Scientist: The target is an Asp23/Gls24 family envelope stress response protein from Corynebacterium: MRDDLLDREQAEQLAREICDLDGVAGLYGGQFGEVAMLFPGERVRGLHASTPRDDSEAPHLEVFVIVDGDLQPNLEELASTIRDTAARYTDAPVDVTVSDVE

The starting nanobody, numbered sequentially, is: DVQLVESGGGLVQAGGSLGLSCAASGTISSINVMGWYRQAPGKQREMVATSLDERNIKYADSAKGRFTISRDNAKNTVYLQMNSLKPEDTAVYYCNYLPLDSAAVYKEYWGQGTQVTVSS

Modelled complex:
């Protein structure tokens, strides 16, 4: 069963909007580019659909961000802003992880 | 654009060995991942081995201890040495090139595939 939380255009748009937020240095894609949402011929960096523990649980949209340490952003406020941004594209629960600080 | 040319596939008996090669040409990013995936009939394509560089390598569990990936960055070429081959290794093997050069979207490039057939 293929239940994509976002289509490719939505995922790309969301990733670019998150990268434009104050306090975000970028999205974390993993050492091998493995932290990504996969589409034919492309990967959208830093977004991922969670794998539910059992079939009764809906997947979450996972967002992996790199924070701009020079701006010293409030992380709870940034995470809330990221979740609000993602909510324009999906009704799924959104989990935000700070993967690195630059 | 990037083009990938695989070679080295074929028919081999179980327990045998086979080496694959894939050369990338075109606009090559300074940071990229190259690797090998395979797809058996009726199955999804799966990762076999990927390499960021000579020291940063990832293998699927099914490949560990039998397969070795290596790279020649001067030639933009990745190799897969496959030893102790089993019939379940039979698949089309695809070279993969992933430039890690974008803030949001990575373009992913695939070779045309090379058939590996392991007879019992």
């Amino acid at each position: 069963m293929r239940d994509d939380l976002l289509d490719r255009e939505q995922a790309e748009q969301l990733a670019r909007e998150i990268c434009d937020l104050d306090g975000v240095a970028g999205l974390y894609g993993g050492q091998f580019g493995e932290v990504a949402m996969l589409f034919p011929g492309e990967r959208v960096r830093g977004l991922h659909a969670s794998t539910p523990r059992d079939d009764s649980e809906a997947p979450h949209l996972e967002v992996f961000v790199i924070v701009d340490g020079d701006l010293q952003p409030n992380l709870e406020e940034l995470a809330s802003t990221i979740r609000d941004t993602a909510a324009r594209y999906t009704d799924a629960p959104v989990d935000v992880t700070v993967s690195d600080v630059e | 654009d990037v083009q990938l040319v695989e070679s080295g596939g074929g028919l081999v008996q179980a327990g045998g060995s086979l080496g694959l090669s894939c050369a990338a040409s075109g606009t090559i990013s300074s940071i990229n991942v190259m690797g090998w995936y395979r797809q058996a009939p009726g199955k999804q394509r799966e990762m076999v081995a990927t390499s960021l560089d000579e020291r940063n390598i990832k293998y699927a569990d099914s490949a560990k201890g039998r397969f070795t990936i290596s790279r020649d960055n001067a030639k933009n070429t990745v190799y897969l040495q496959m030893n102790s081959l089993k019939p379940e290794d039979t698949a089309v093997y695809y070279c993969n090139y992933l430039p890690l050069d974008s803030a949001a979207v990575y373009k992913e490039y695939w070779g045309q595939g090379t058939q590996v057939t392991v007879s019992s």

Colleague: Every structure here is computed, and every effect rests on a prediction model's rating of the interface rather than on measurement.

Scientist: What does Val33Ile + Val105Ile + Tyr106Phe do to the nanobody?

Colleague: Val33 in CDR1 touches target Phe32. In CDR3, Val105 meets target Glu12 and Glu42, and Tyr106 lies against target Gly33, Arg43 and Arg45. The mutant ranks far worse. With no reliable pose, the cause is unclear.

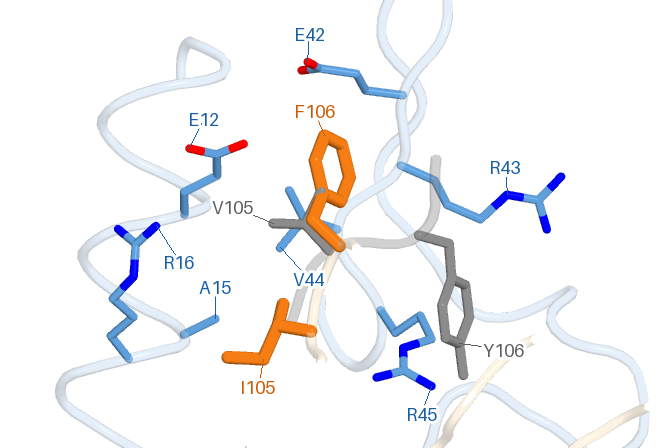
Tyr106Phe and Val105Ile near target Glu12, Arg43 and Arg45, with old side chains gray, new ones orange and target residues blue. The close-ups each come from a single predicted structure, whose polar contacts are dashed; some don't hold up in repeat predictions, and the text doesn't count them.

Scientist: And Asn56Tyr + Ile57Leu + Leu98Glu?

Colleague: In CDR2, Asn56 hydrogen-bonds to target Gln31 and Ile57 grazes target Phe32, while CDR3's Leu98 rests on target Arg43. Binding is much less likely, by the model. No dependable placement emerges to explain it.

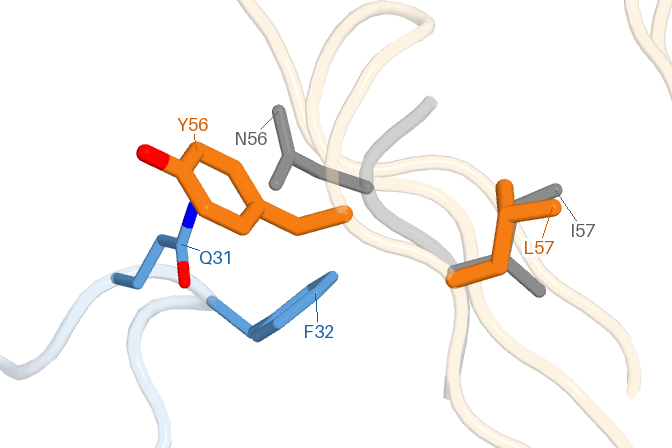
Asn56Tyr and Ile57Leu, overlaid on the baseline pose, beside target Gln31 and Phe32.

Scientist: What about Thr50Ser + Ile57Leu + Ser102Leu?

Colleague: Thr50 and Ile57 only brush target Phe32, and Ser102's backbone hydrogen-bonds to target Arg45. This ranks far worse, with a pose too uncertain to interpret.

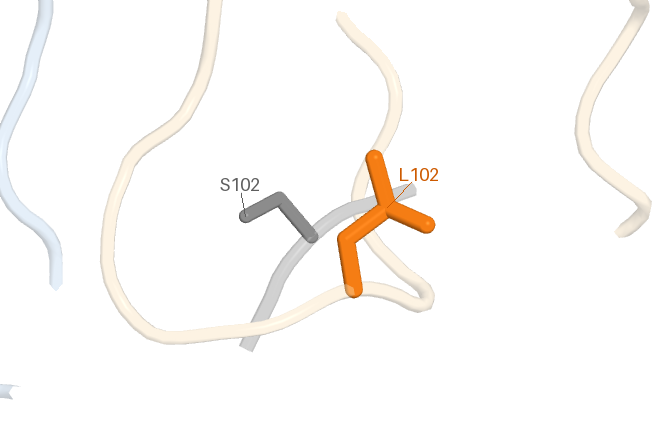
Ser102Leu, with no target residue close enough to draw.

Scientist: How does Tyr106Phe + Glu108Arg fare?

Colleague: Tyr106 hydrogen-bonds to target Arg45 and pairs backbones with Arg43. Glu108 pairs backbones with target Gly41 and forms a salt bridge with Arg43. The mutant ranks far worse. Its pose is unresolved, but placing a positive charge beside that arginine plausibly causes repulsion.

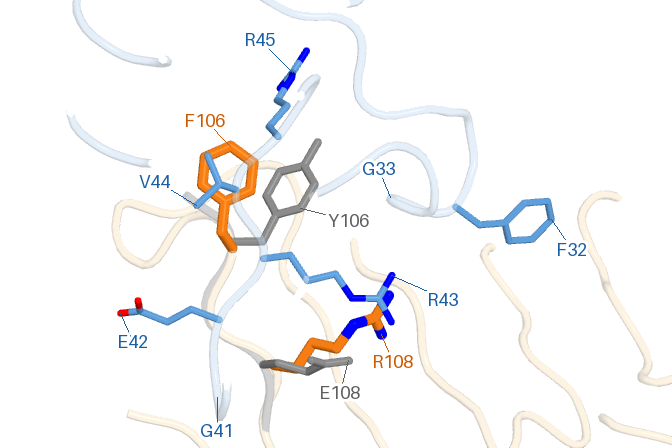
Tyr106Phe and Glu108Arg, overlaid on the baseline pose, near target Gly41, Arg43 and Arg45.

Scientist: And Val33Thr + Ser51Gly + Ile57Leu?

Colleague: Val33 sits against target Phe32, which the other two skim. This ranks better and becomes the baseline. Thr33 keeps the contact, and binder Thr50 now packs against the ring too. Glycine may let CDR2 settle around it, though no mutation can be credited alone.

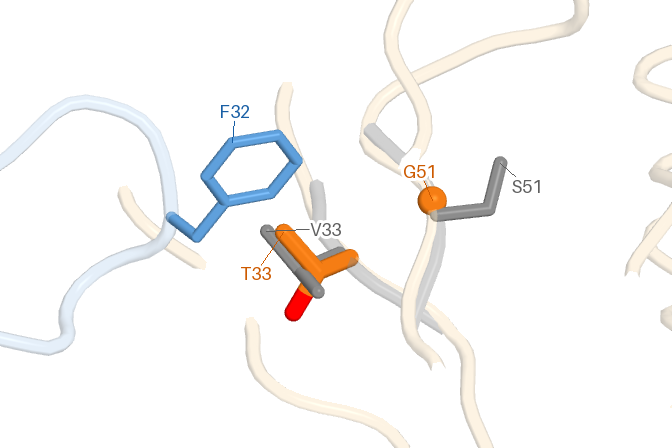
Val33Thr and Ser51Gly beside target Phe32.

Scientist: What happens with Thr33His + Leu100Thr?

Colleague: Both old residues touch target Phe32. By the model, the mutant is far less likely to bind. There is no trustworthy pose, but histidine might crowd the ring while threonine offers it less hydrophobic surface than leucine.

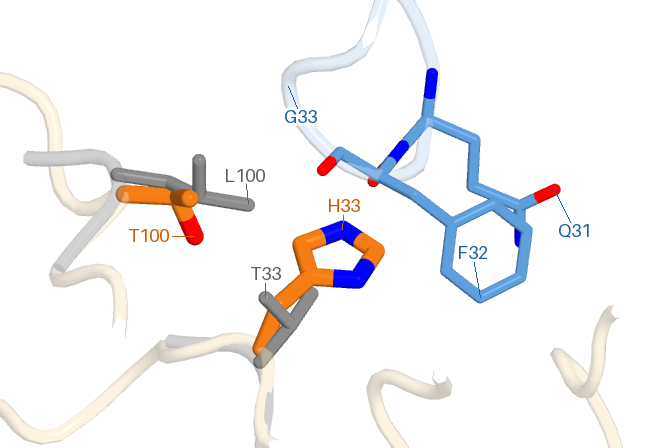
Leu100Thr and Thr33His, overlaid on the baseline pose, around target Phe32.

Scientist: And Ala104Val + Tyr106Trp?

Colleague: Ala104 touches target Arg16 and pairs backbones with Arg45, while Tyr106 lies against target Gly33, Arg43 and Arg45. The mutant ranks better, so both mutations join the baseline. Val104 adds target Ala15 in the helix, and Trp106 reaches target Gly29, giving up tyrosine's hydrogen bond to Arg45. Binder Asp101 gains a backbone hydrogen bond to target Arg45, and Val105 reaches target Arg8. The larger side chains probably fill spare room while preserving the backbone pairing.

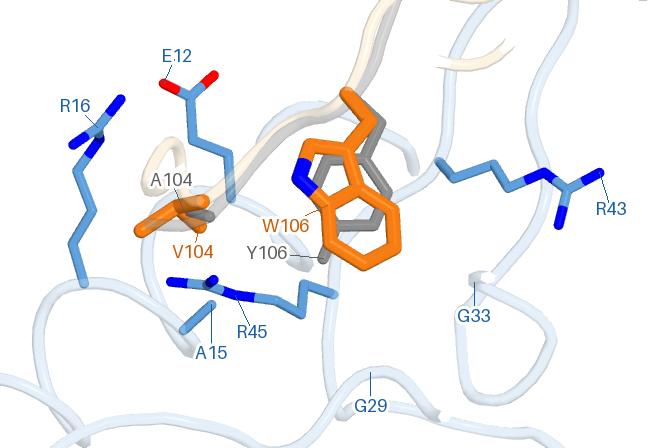
Tyr106Trp and Ala104Val near target Ala15, Arg16, Gly29, Arg43 and Arg45.

Scientist: What about Thr33Gly + Leu52Pro?

Colleague: Both old side chains flank target Phe32. This ranks worse. Pro52 touches target Gln31 and Phe32, but binder positions 33, 50 and 100 release the ring, and framework Tyr37 loses its hydrogen bond to target Arg43. The pocket around the ring seems to loosen.

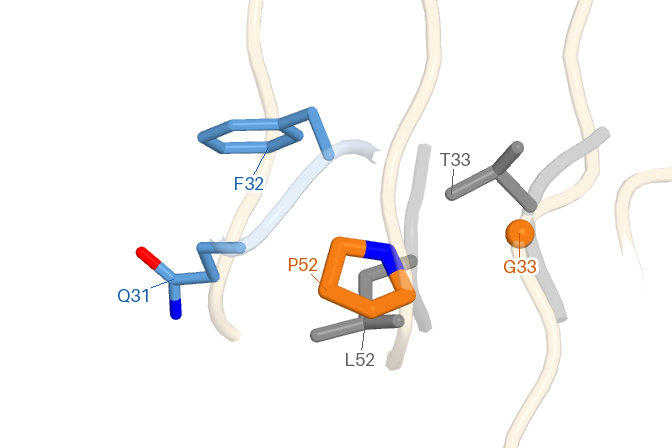
Leu52Pro and Thr33Gly beside target Gln31 and Phe32.

Scientist: And Leu100Tyr + Asp101Ile + Val105Leu?

Colleague: Leu100 contacts target Phe32, Asp101's backbone bonds to target Arg45, and Val105 meets target Arg8, Glu12 and Glu42. The model makes binding far less likely. It cannot place the mutant confidently, so crowding is only a guess.

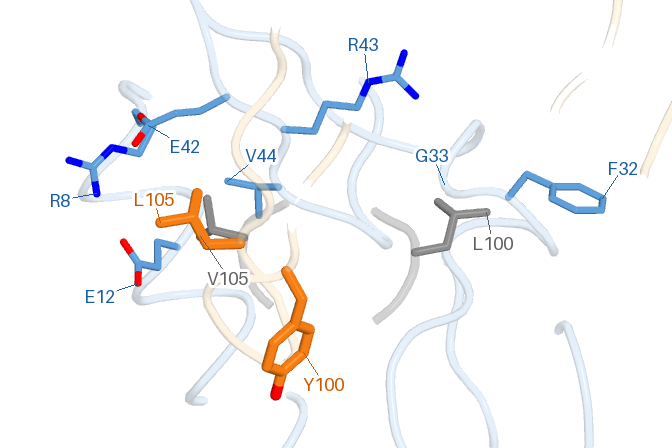
Val105Leu and Leu100Tyr near target Arg8, Glu12, Phe32 and Glu42.

Scientist: How about Asp101Lys + Val104Ala + Trp106Tyr?

Colleague: All three old residues engage target Arg45, with Val104 also covering target Ala15 and Arg16, and Trp106 target Gly29 and Gly33. It ranks far worse. Their backbone bonds survive, but those helix and glycine contacts vanish, as does binder Ser102's bond to target Arg45. That suggests side-chain bulk matters here, although the charge reversal may contribute.

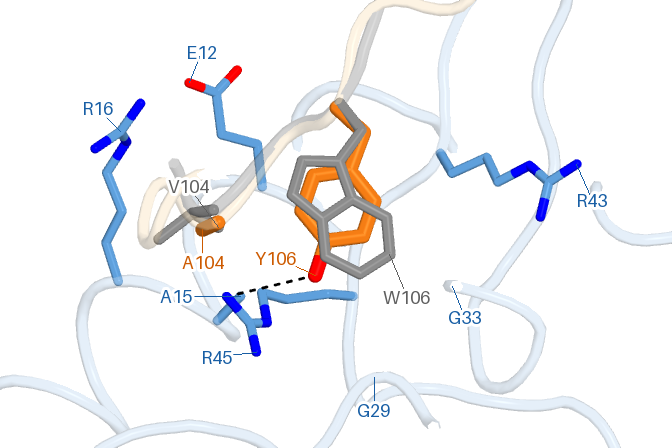
Trp106Tyr and Val104Ala near target Ala15, Arg16, Gly29 and Gly33.

Scientist: And Gly51Asn + Val105Phe?

Colleague: Gly51 skims target Phe32, and Val105 sits among target Arg8, Glu12 and Glu42. This ranks far worse. Phe105 keeps only Glu12 of those and adds target Val44. Binder Leu100 loses target Phe32, and Asp101 its bond to target Arg45, perhaps because the bulky ring displaces CDR3.

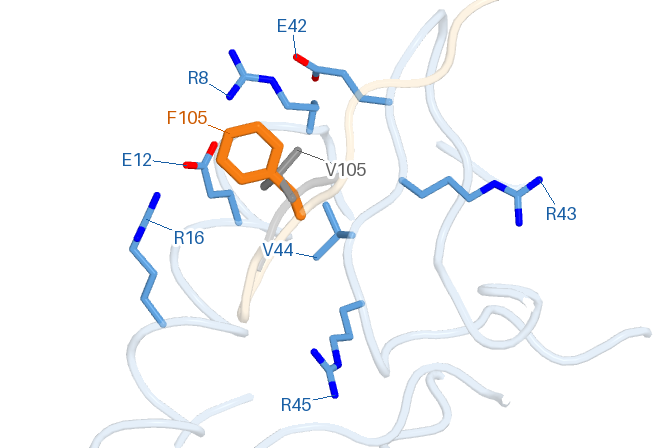
Val105Phe near target Arg8, Glu12, Glu42 and Val44.

Scientist: What of Gly51Asn + Ala103Val + Val105Ile?

Colleague: Gly51 and Val105 start as before, and Ala103 just brushes target Arg45. Binding is less likely, by the model. Ile105 trades target Arg8 for Val44, and the same Leu100 and Asp101 contacts disappear. Isoleucine may fit more easily than phenylalanine, but the shared Asn51 could also cause those losses.

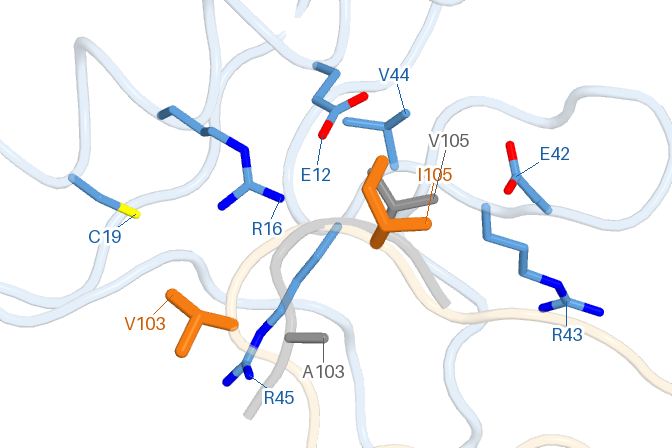
Val105Ile and Ala103Val near target Glu12, Cys19, Glu42 and Val44.

Scientist: And Leu98Thr + Trp106Phe?

Colleague: Both old residues lie against target Gly33 and Arg43, with Trp106 extending to target Gly29 and Arg45. The mutant ranks worse. Thr98 hardly reaches target Arg43 and Phe106 misses target Gly29. The smaller side chains apparently leave gaps that new contacts from binder Leu100 don't offset.

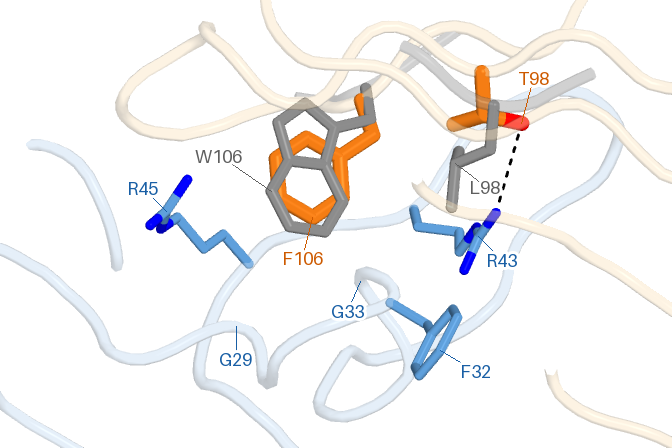
Trp106Phe and Leu98Thr near target Gly29, Gly33, Arg43 and Arg45.

Scientist: What does Thr33Ser + Val104Leu + Val105Glu do?

Colleague: Thr33 touches target Phe32, and both valines meet the target's helix. It ranks far worse. Ser33 hydrogen-bonds to target Phe32's backbone, but Leu104 and Glu105 make no lasting contact, and the pose shifts, bringing the framework against target Glu34 and Leu38. Target Glu12 and Glu42 may repel the new glutamate.

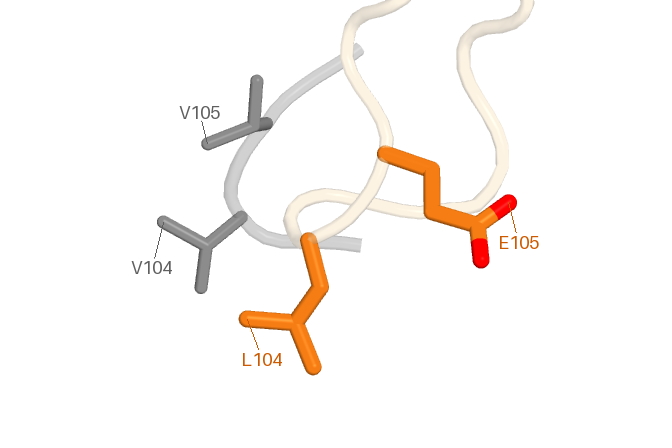
Val104Leu and Val105Glu, with the old binder overlaid on the new pose and no target residue close enough to draw.

Scientist: And Leu98Ile + Glu108Gln?

Colleague: Leu98 touches target Gly33 and Arg43, and Glu108 pairs its charge with that arginine. By the model, this is much less likely to bind. Ile98 loses target Gly33, while Gln108 hydrogen-bonds to target Arg43 and the backbones of Phe39 and Glu42. Neutral bonds may not replace the salt bridge, though isoleucine's different branching could also matter.

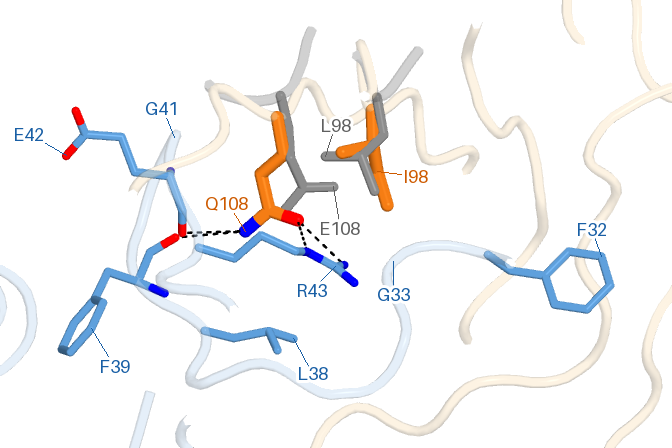
Glu108Gln and Leu98Ile near target Gly33, Phe39, Glu42 and Arg43.

Scientist: How about Thr33Ala + Leu57Trp + Ala103Phe?

Colleague: Thr33 rests on target Phe32, Leu57 grazes it, and Ala103 grazes target Arg45. This ranks worse. Phe103 finds target Cys19, but Ala33 and Trp57 scarcely meet target Phe32, Leu100 leaves it, and Val104 loses target Ala15. A peripheral gain probably cannot repay those central losses.

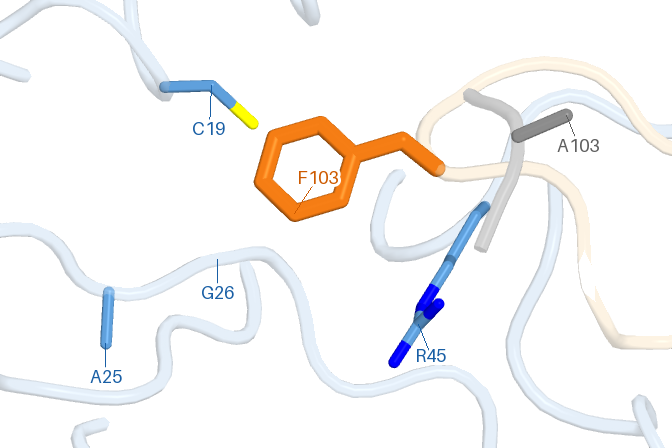
Ala103Phe near target Cys19 and Arg45.

Scientist: And Lys58Tyr + Trp106Asp?

Colleague: Lys58 lies against target Phe32, and Trp106 spans target Gly29, Gly33, Arg43 and Arg45. The mutant ranks far worse. Tyr58 keeps the ring contact, while Asp106 gains a salt bridge to target Arg45 but loses all of tryptophan's packing. A broad surface seems more useful here than complementary charge.

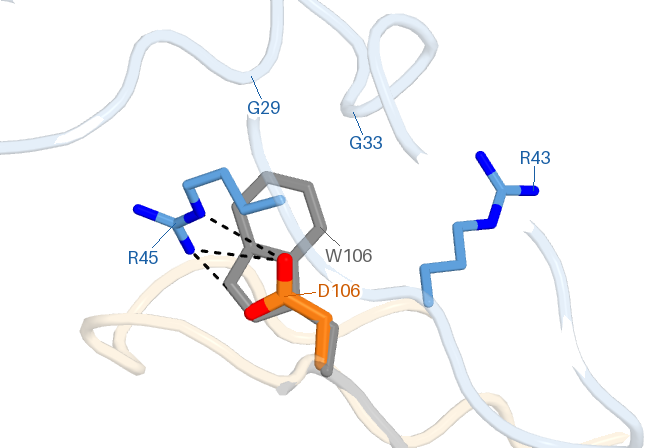
Trp106Asp near target Gly29, Gly33, Arg43 and Arg45.

Scientist: Which design is best overall?

Colleague: The one carrying Val33Thr + Ser51Gly + Ile57Leu + Ala104Val + Tyr106Trp, which ranks far better than the start and has a confidently predicted interface: DVQLVESGGGLVQAGGSLGLSCAASGTISSINTMGWYRQAPGKQREMVATGLDERNLKYADSAKGRFTISRDNAKNTVYLQMNSLKPEDTAVYYCNYLPLDSAVVWKEYWGQGTQVTVSS

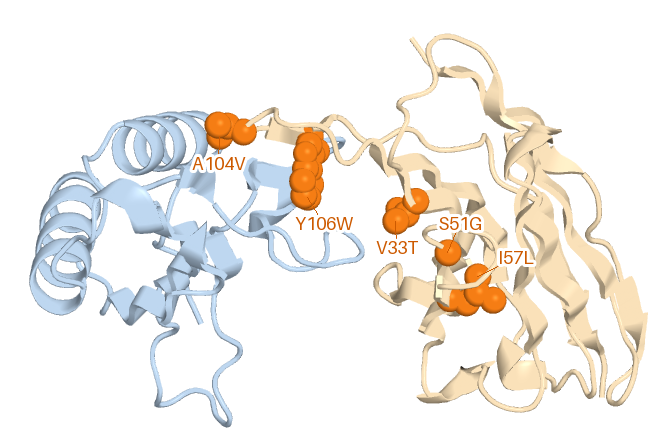
The final complex, with the target pale blue, the binder pale orange and side chains that differ from the start as orange spheres.

Scientist: So what does this target want from a binder?

Colleague: The predictions favor enclosing target Phe32 with compact Thr33 and Thr50 and the aliphatic portions of Leu52, Lys58 and Leu100. They also favor CDR3 pairing its backbone at 104, 106 and 108 with target Arg45, Arg43 and Gly41. That stretch does best with valines at 104 and 105 against the helix, a broad tryptophan at 106, and a negative Glu108, which joins binder Leu98 and Tyr37 around target Arg43.

Since the mutations come in groups, individual preferences remain inferences. Still, the predictions argue against stripping the pocket around target Phe32, shrinking binder positions 98 or 106, putting bulk or negative charge at 105, and removing the negative charge at 108.